Nanobody substitutions at a helical site on ComFB

The site on the late competence development protein ComFB from Oceanospirillales posed a problem of mixed chemistry. Its helices and adjoining loops carried glutamates, lysines and glutamines alongside a few hydrophobic side chains. A binder had to cover the nonpolar surface while leaving the charged groups with either a partner or access to water.

Target sequence: MTIEADIKNFYENLVVEELYQKNQQQLFETSELEDIACVALNHLPPRYYRHSVDMAFYLSRQELGEMRKKVEEAVEIGIKVVSEKKR

Starting nanobody (VHH) sequence: QVQLVESGGALVQPGGSLRLSCAASGFTVSDNHVRWYRQAPGKEREWVAGMLGRLDRTSYEDSVKGRFTISRDDARNTVYLQMNSLKPEDTAVYYCNVFVYTYYWGQGTQVTVSS

Folding the sequences together gives this model.
């Protein structure tokens, strides 16, 4: 058993949610979405949690809203970076 | 410094056409992702169309697909929304939007589709 098996970064969940919303009409290919996710996560602070714990129980509505704003902006940065590299 | 100015909103009959303009300054439209949103009375602002300038890609909300076309003129640094086959439900204030280092919005232009 490794410690890594139960530990996840909560921002990964939020980034995936944001990318789903942003990829309306399949604007981005899968590889582009993965690259955007990487850039976005590198612009976000780590927020580790144990996978078996319901993070929504421990986060206030205000705290979760602030995290989603950070994610939205981080994903926008990722879009810009990925678009610049593909020109 | 970053500014977006919408224009071209008007009163038009159902089935008519209208072209909106979003004049940009402080950034180049060809290097950025410029989007159109609209807000009908009593409703939340909703996304309509977007143009990813560097990849020259466009996207549309389902209810406007085939009727609306987003385009740009790089020399004028302006993004357009050509709206055809207009319906009463297209009545809204139309906004353009961009992310540079934060979100910027224009002040909006009113489109009214009525008999």
């Amino acid at each position: 058993m490794t410690i890594e098996a139960d530990i996840k970064n909560f921002y990964e969940n939020l980034v995936v949610e944001e990318l789903y919303q942003k990829n309306q009409q399949q604007l981005f290919e899968t590889s582009e979405l993965e690259d955007i996710a990487c850039v976005a996560l590198n612009h976000l602070p780590p927020r580790y949690y144990r996978h078996s714990v319901d993070m929504a129980f421990y986060l206030s509505r205000q705290e979760l809203g602030e995290m989603r704003k950070k994610v939205e902006e981080a994903v926008e940065i990722g879009i810009k970076v990925v678009s610049e590299k593909k020109r | 410094q970053v500014q977006l100015v919408e224009s071209g909103g008007a009163l038009v009959q159902p089935g008519g056409s209208l072209r909106l303009s979003c004049a940009a300054s402080g950034f180049t439209v060809s290097d950025n992702h410029v989007r159109w949103y609209r807000q009908a009375p009593g409703k939340e602002r909703e996304w309509v169309a977007g143009m990813l300038g560097r990849l020259d890609r466009t996207s549309y909300e389902d209810s406007v697909k085939g009727r609306f076309t987003i385009s740009r003129d790089d020399a004028r640094n302006t993004v357009y929304l050509q709206m055809n086959s207009l319906k009463p439900e297209d009545t809204a204030v139309y906004y353009c939007n961009v992310f540079v280092y934060t979100y910027y919005w224009g002040q909006g232009t009113q489109v009214t589709v009525s008999s």

All structures and binding outcomes were computed, and none was checked by experiment. Residues were numbered sequentially along each chain, without an antibody numbering scheme.

In the starting model, the nanobody's second complementarity-determining region (CDR2) touched the target around Leu27 and Ser83, while CDR3 lay against the helix bearing target Glu76. Binder Arg35, in CDR1, formed a salt bridge with that glutamate, and framework residues met target Gln24 and Gln25. At each step a script made substitutions in the best nanobody so far, termed the reference, and the variant was compared with it.

Step 1. Methionine in place of Arg57, with leucine in place of Phe99: a far worse predicted binder. Binder Arg57 had packed against target Leu27, hydrogen-bonded to its backbone and formed a salt bridge with target Glu32. Binder Phe99 had rested on target Glu73, Glu76 and Ile77. Methionine cannot supply arginine's polar contacts, but the variant had no reliable pose, and the two effects could not be separated.

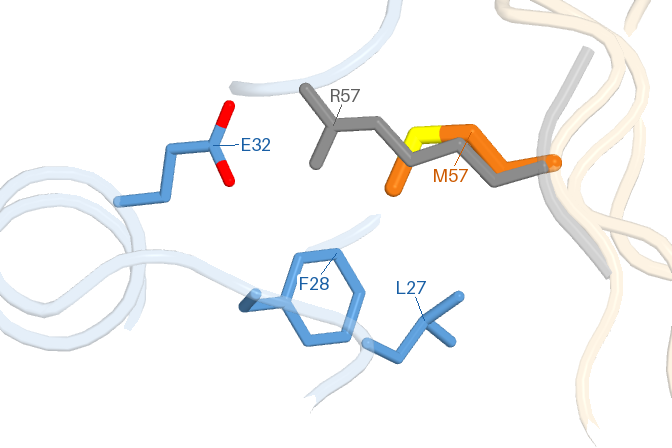
Methionine in place of Arg57, overlaid on the reference pose, with the old side chain gray, the new one orange, and target Leu27, Phe28 and Glu32 blue. These views use one predicted model apiece and draw its polar contacts as dashes; the text follows the consensus of the predictions, so the two can differ.

Step 2. In terms of predicted binding, valine in place of Phe99 was a large setback from the reference. The CDR3 ring had spanned target Glu73, Glu76 and Ile77, and without it the complex could not be modelled with confidence. Valine, although hydrophobic, was probably too short to cover this stretch of helix.

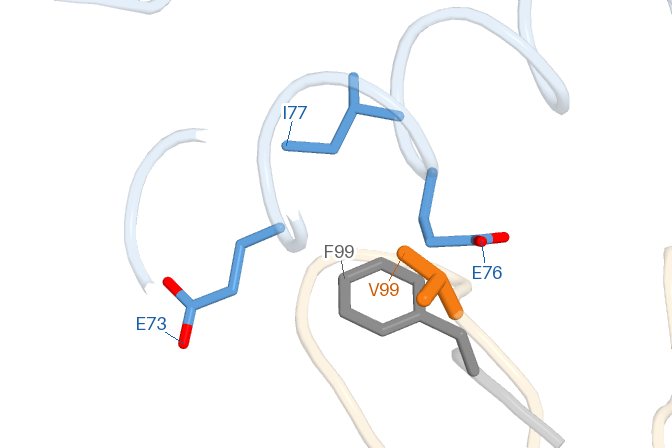
Valine in place of Phe99, with target Glu73, Glu76 and Ile77.

Step 3. In the variant with phenylalanine in place of Tyr103, modelled recognition of the target was far better. The CDR3 tyrosine had packed against target Glu72 and Glu76 and hydrogen-bonded to both. Phenylalanine gave up those bonds, kept the packing and also reached target Glu73. The hydroxyl's bonds may not have repaid the cost of removing water from the groups involved. Elsewhere, binder Tyr37 and Trp47 gained contact with target Lys22, and binder Arg35 lost its like-charge approach to that lysine, while binder Ser59 and Tyr60 let go of target Gln25. This wider adjustment may also have contributed. The variant became the reference.

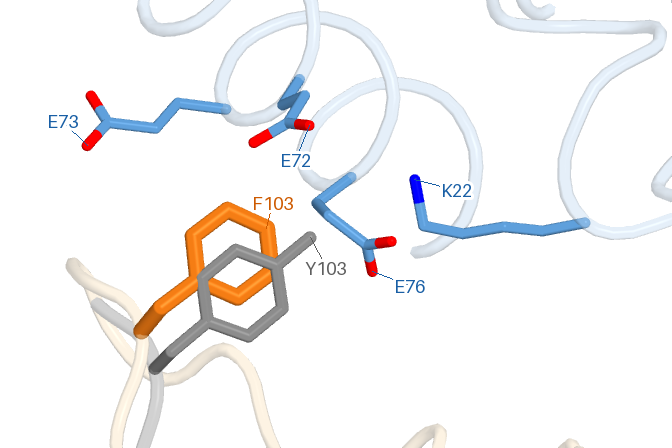
Phenylalanine in place of Tyr103, with target Lys22, Glu72, Glu73 and Glu76.

Step 4. Our calculations indicated that threonine in place of Ser59 strongly disfavored complex formation. The CDR2 serine had sat against target Leu27. Threonine retains the hydroxyl and adds only a methyl group, which suggested a tight fit, although no dependable model was available to confirm crowding.

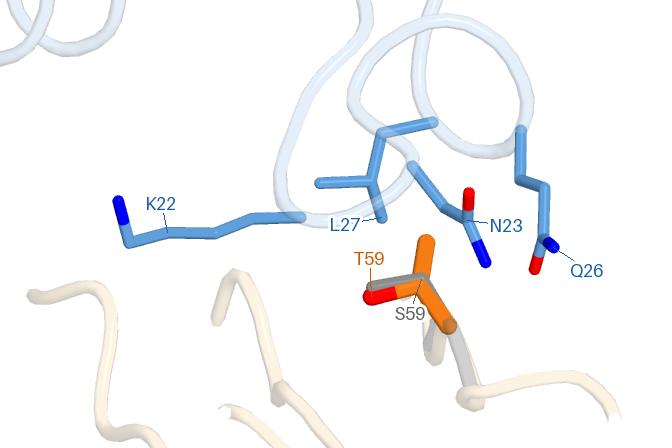
Threonine in place of Ser59, overlaid on the reference pose, with target Gln26 and Leu27.

Step 5. With tyrosine in place of Leu55, predicted binding became much worse. The CDR2 leucine had lain against target Ser83 and Lys86, near the end of the target chain, whereas the variant found no convincing placement. A larger, rigid ring with a polar tip may have fitted this surface poorly.

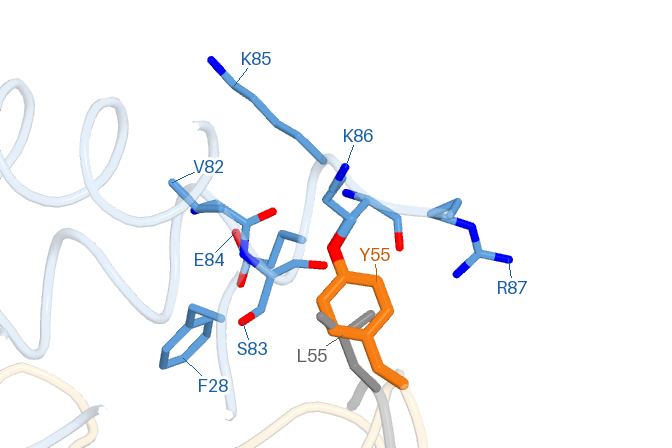
Tyrosine in place of Leu55, with target Phe28, Ser83 and Lys86.

Step 6. Glutamine in place of Arg57: a much poorer binder by calculation. No trustworthy pose remained to replace the arginine's contacts with target Leu27 and Glu32. Glutamine can donate hydrogen bonds but is shorter and neutral, so the result pointed to a need for charge, reach or both.

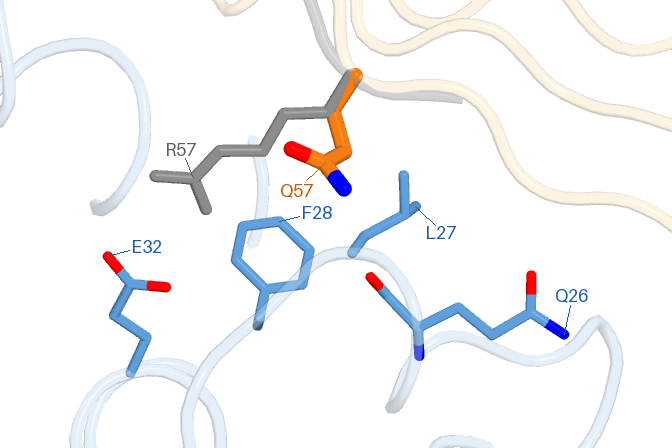
Glutamine in place of Arg57, overlaid on the reference pose, with target Leu27 and Glu32.

Step 7. For computed binding, lysine in place of Arg35 together with tyrosine in place of Arg57 was a large loss relative to the reference. Binder Arg35 had touched target Lys22 and paired with target Glu76, while binder Arg57 had paired with target Glu32. Lysine kept one charge in a different geometry, and tyrosine removed the other. Either could have accounted for the variant's uncertain placement.

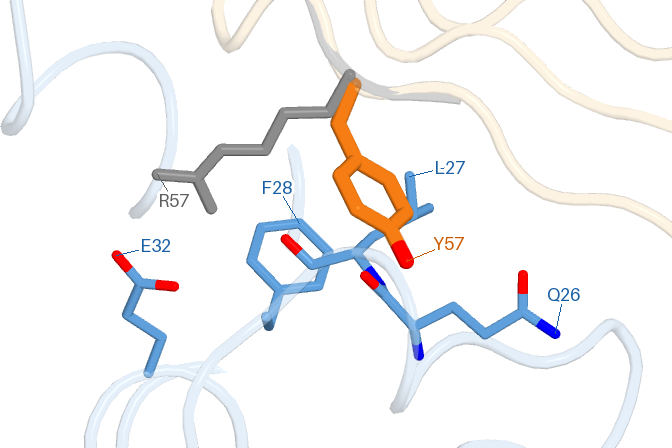
Tyrosine in place of Arg57, overlaid on the reference pose, with target Leu27, Phe28 and Glu32.

Step 8. In the variant with arginine in place of Ser59, predicted recognition was far poorer. The serine's contact with target Leu27 gave way to an ill-defined complex. As with threonine, added bulk was a plausible cause, although the new charge could also have mattered.

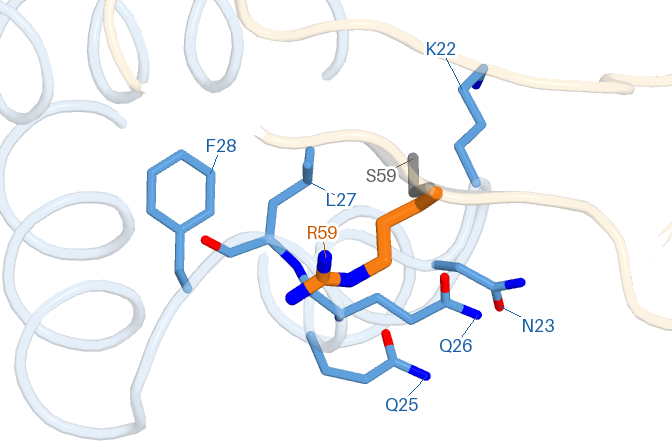
Arginine in place of Ser59, overlaid on the reference pose, with target Asn23, Gln26 and Leu27.

Step 9. The calculations indicated that asparagine in place of Arg57, combined with tyrosine in place of Phe99, worked heavily against complex formation. Asparagine could not preserve the salt bridge to target Glu32, and tyrosine added a hydroxyl to the ring that had covered target Glu73, Glu76 and Ile77. No reliable pose emerged. Given step 6, losing the arginine may have been sufficient, leaving the tyrosine's effect unknown.

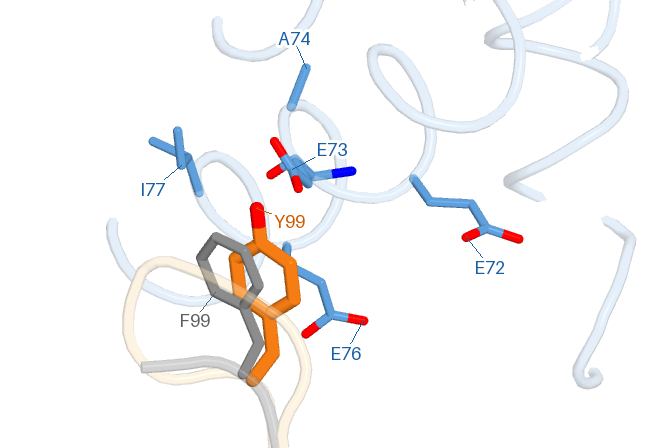
Tyrosine in place of Phe99, overlaid on the reference pose, with target Glu73, Glu76 and Ile77.

Step 10. With alanine in place of Gly53 and isoleucine in place of Arg54, predicted binding improved. Binder position 53 made no persistent target contact before or after. The neighboring CDR2 arginine had packed against target Ser83 and Glu84, whereas isoleucine met target Ser83 and Arg87. A neutral side chain may have suited this basic end of the target, and alanine may have stiffened the loop, but neither was tested alone. Both were carried forward in the new reference.

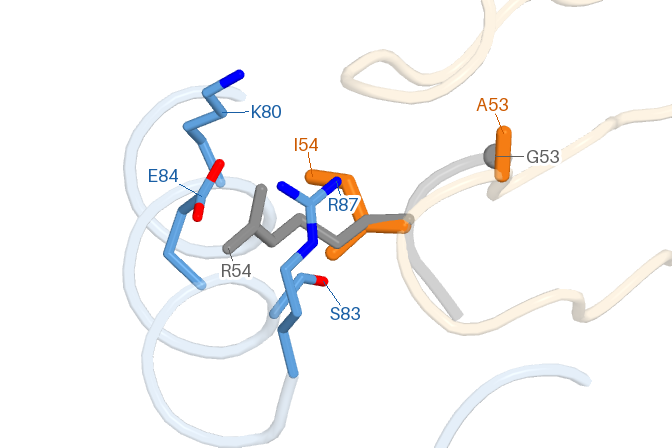
Isoleucine in place of Arg54 and alanine in place of Gly53, with target Lys80, Ser83, Glu84 and Arg87.

Step 11. Valine in place of Arg35: a far worse binder in the prediction. The arginine had formed a salt bridge with target Glu76, and the variant could not be placed securely. A short nonpolar side chain probably left that carboxylate without a partner beside the binder's CDR3 rings.

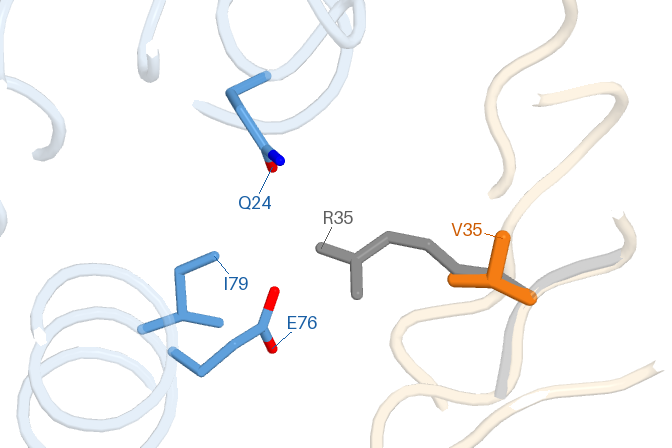
Valine in place of Arg35, overlaid on the reference pose, with target Gln24, Glu76 and Ile79.

Step 12. In terms of expected binding, glycine in place of Phe103 fell far short of the reference. The ring had covered target Glu72, Glu73 and Glu76, and its removal left no credible pose. Together with step 3, this suggested that the ring was the useful part of the original tyrosine, although glycine may also have loosened CDR3.

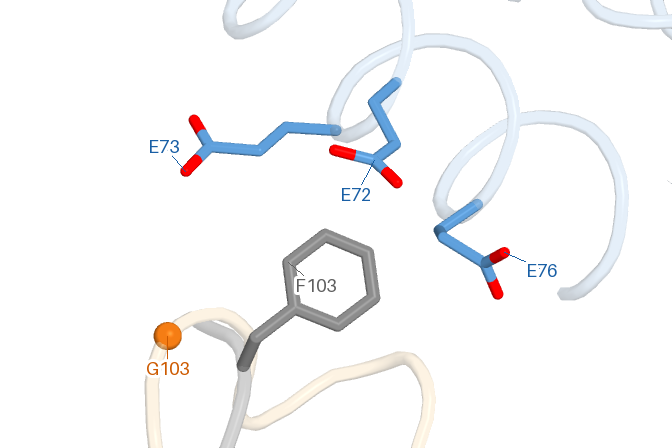
Glycine in place of Phe103, overlaid on the reference pose, with target Glu72, Glu73 and Glu76.

Step 13. In the variant with arginine in place of Ser30 and lysine in place of Phe99, computed recognition was much poorer, and the complex was unresolved. The backbone of binder Ser30 had hydrogen-bonded to target Arg87, so arginine there may have introduced repulsion. Lysine complemented the charge of target Glu73 and Glu76 but lacked the flat face that had packed on them. Neither explanation could be singled out.

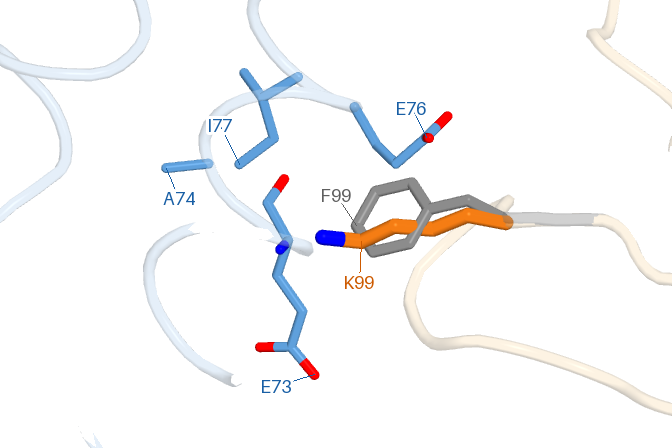
Lysine in place of Phe99, overlaid on the reference pose, with target Glu73, Glu76 and Ile77.

Step 14. Our calculations indicated that leucine in place of Asp31 greatly disfavored association with the target. The CDR1 aspartate had made a backbone hydrogen bond to target Lys80 and a salt bridge with target Arg87. Leucine could in principle retain the backbone bond, making the lost charge the likelier cause, but the model was too uncertain to show this.

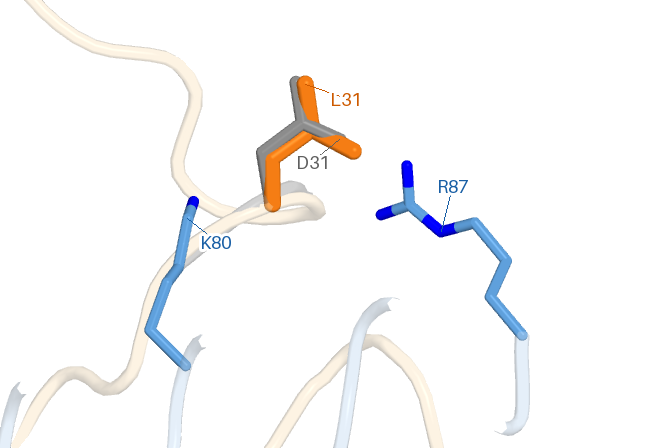
Leucine in place of Asp31, overlaid on the reference pose, with target Lys80 and Arg87.

Step 15. When it came to tyrosine in place of Arg57 on its own, modelled binding became far worse, with no settled pose. Tyrosine offered bulk and a hydrogen-bond donor that might have served target Leu27, but no positive charge for target Glu32. Every replacement tried at this position had lacked that charge, consistent with an important salt bridge.

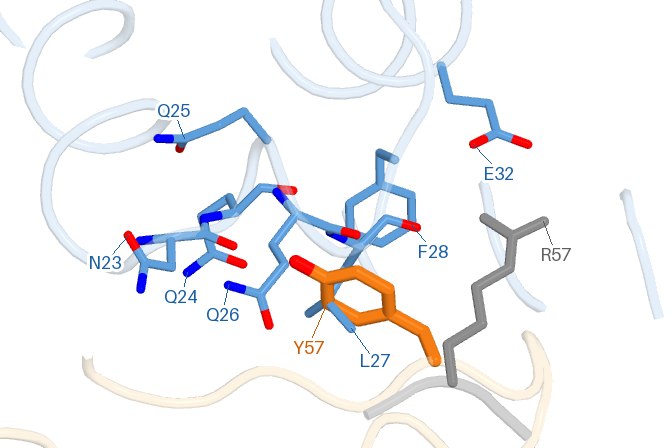
Tyrosine in place of Arg57, overlaid on the reference pose, with target Gln26, Leu27 and Glu32.

Step 16. Isoleucine in place of Ser59: a much weaker predicted binder. In this reference the serine had touched target Gln26 and Leu27, whereas the variant's contacts could not be assigned. Polar, charged and hydrophobic replacements had now fared alike. All were larger than serine, so limited space was the simplest inference.

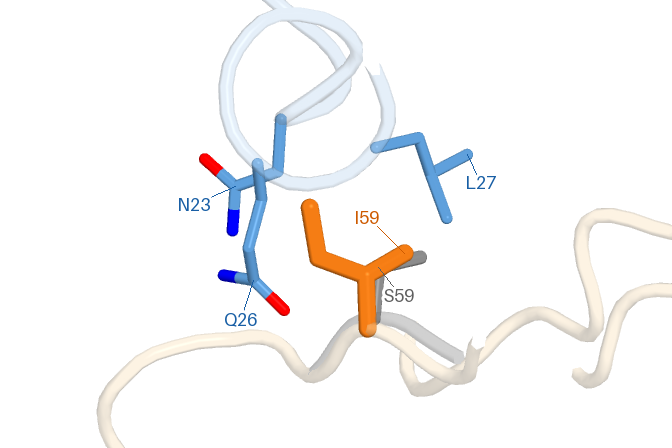
Isoleucine in place of Ser59, overlaid on the reference pose, with target Asn23, Gln26 and Leu27.

Step 17. In terms of predicted binding, phenylalanine in place of His33 was an improvement over the reference. The CDR1 histidine had only grazed target Gln24, Leu27, Glu76 and Ile79. Phenylalanine packed against the hydrophobic members of that group, Leu27 and Ile79, probably because its larger, nonpolar ring filled the space better. This variant became the reference.

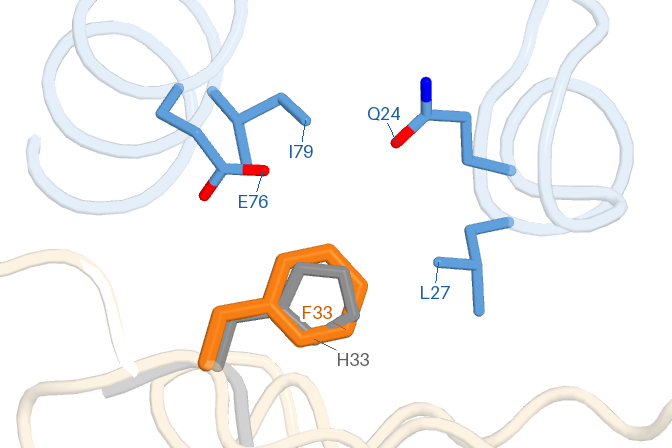
Phenylalanine in place of His33, with target Gln24, Leu27, Glu76 and Ile79.

Step 18. In the variant with threonine in place of Leu52 and tryptophan in place of Phe99, recognition was predicted to be far poorer. Binder Leu52 had packed against target Phe28, a contact for which the smaller, more polar threonine seemed ill suited. Tryptophan may have been too large for the position against target Glu73, Glu76 and Ile77. Without a dependable structure or separate variants, the cause remained open.

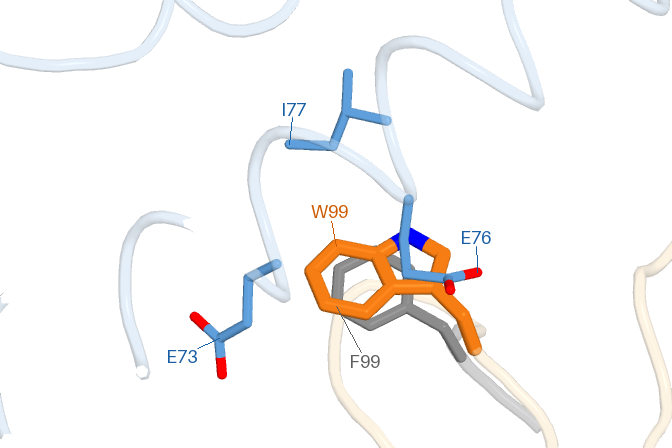
Tryptophan in place of Phe99, overlaid on the reference pose, with target Glu73, Glu76 and Ile77.

Step 19. The calculations indicated that arginine in place of Phe99 strongly disfavored the complex. Although the ring had lain against target Glu73 and Glu76, a positive charge here yielded no well-defined pose. The position appeared to depend on nonpolar packing against target Ile77 and the glutamates' methylene groups.

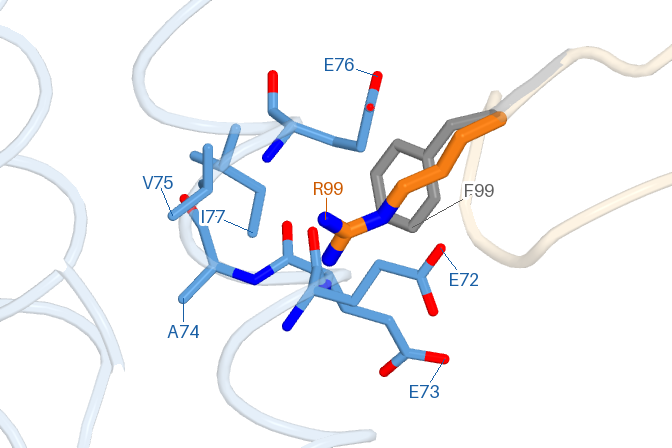
Arginine in place of Phe99, overlaid on the reference pose, with target Glu73, Glu76 and Ile77.

The best design overall was that of step 17, which had a confidently modelled interface and was predicted to bind far better than the starting nanobody. It carried phenylalanine in place of both His33 and Tyr103, alanine in place of Gly53, and isoleucine in place of Arg54.

Final sequence: QVQLVESGGALVQPGGSLRLSCAASGFTVSDNFVRWYRQAPGKEREWVAGMLAILDRTSYEDSVKGRFTISRDDARNTVYLQMNSLKPEDTAVYYCNVFVYTFYWGQGTQVTVSS

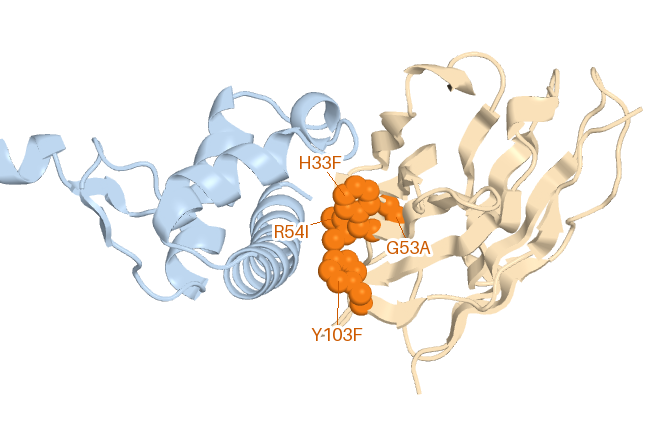
The whole final complex, with the target pale blue, the binder pale orange and the side chains that differ from the start as orange spheres.

Taken together, the predictions favored nonpolar packing even on the acidic part of this site. Phenylalanine suited binder positions 99 and 103, along the target helix from Glu72 to Ile77, and position 33, against target Leu27 and Ile79. In CDR2, binder Leu52 covered target Phe28, while binder Ile54 and Leu55 packed around target Ser83. The evidence for binder Leu52, Ala53 and Ile54 came only from paired substitutions.

Charged side chains were favored where they had a specific partner: binder Arg35 with target Glu76, and binder Arg57 with target Glu32 and the backbone of target Leu27. Binder Asp31 was also preferred to leucine, although the final model retained only its backbone bond to target Lys80. The predictions argued against neutralizing these residues, enlarging binder Ser59, putting tyrosine at binder position 55, or removing either CDR3 phenylalanine ring, even when position 99 received a charge complementary to the nearby glutamates.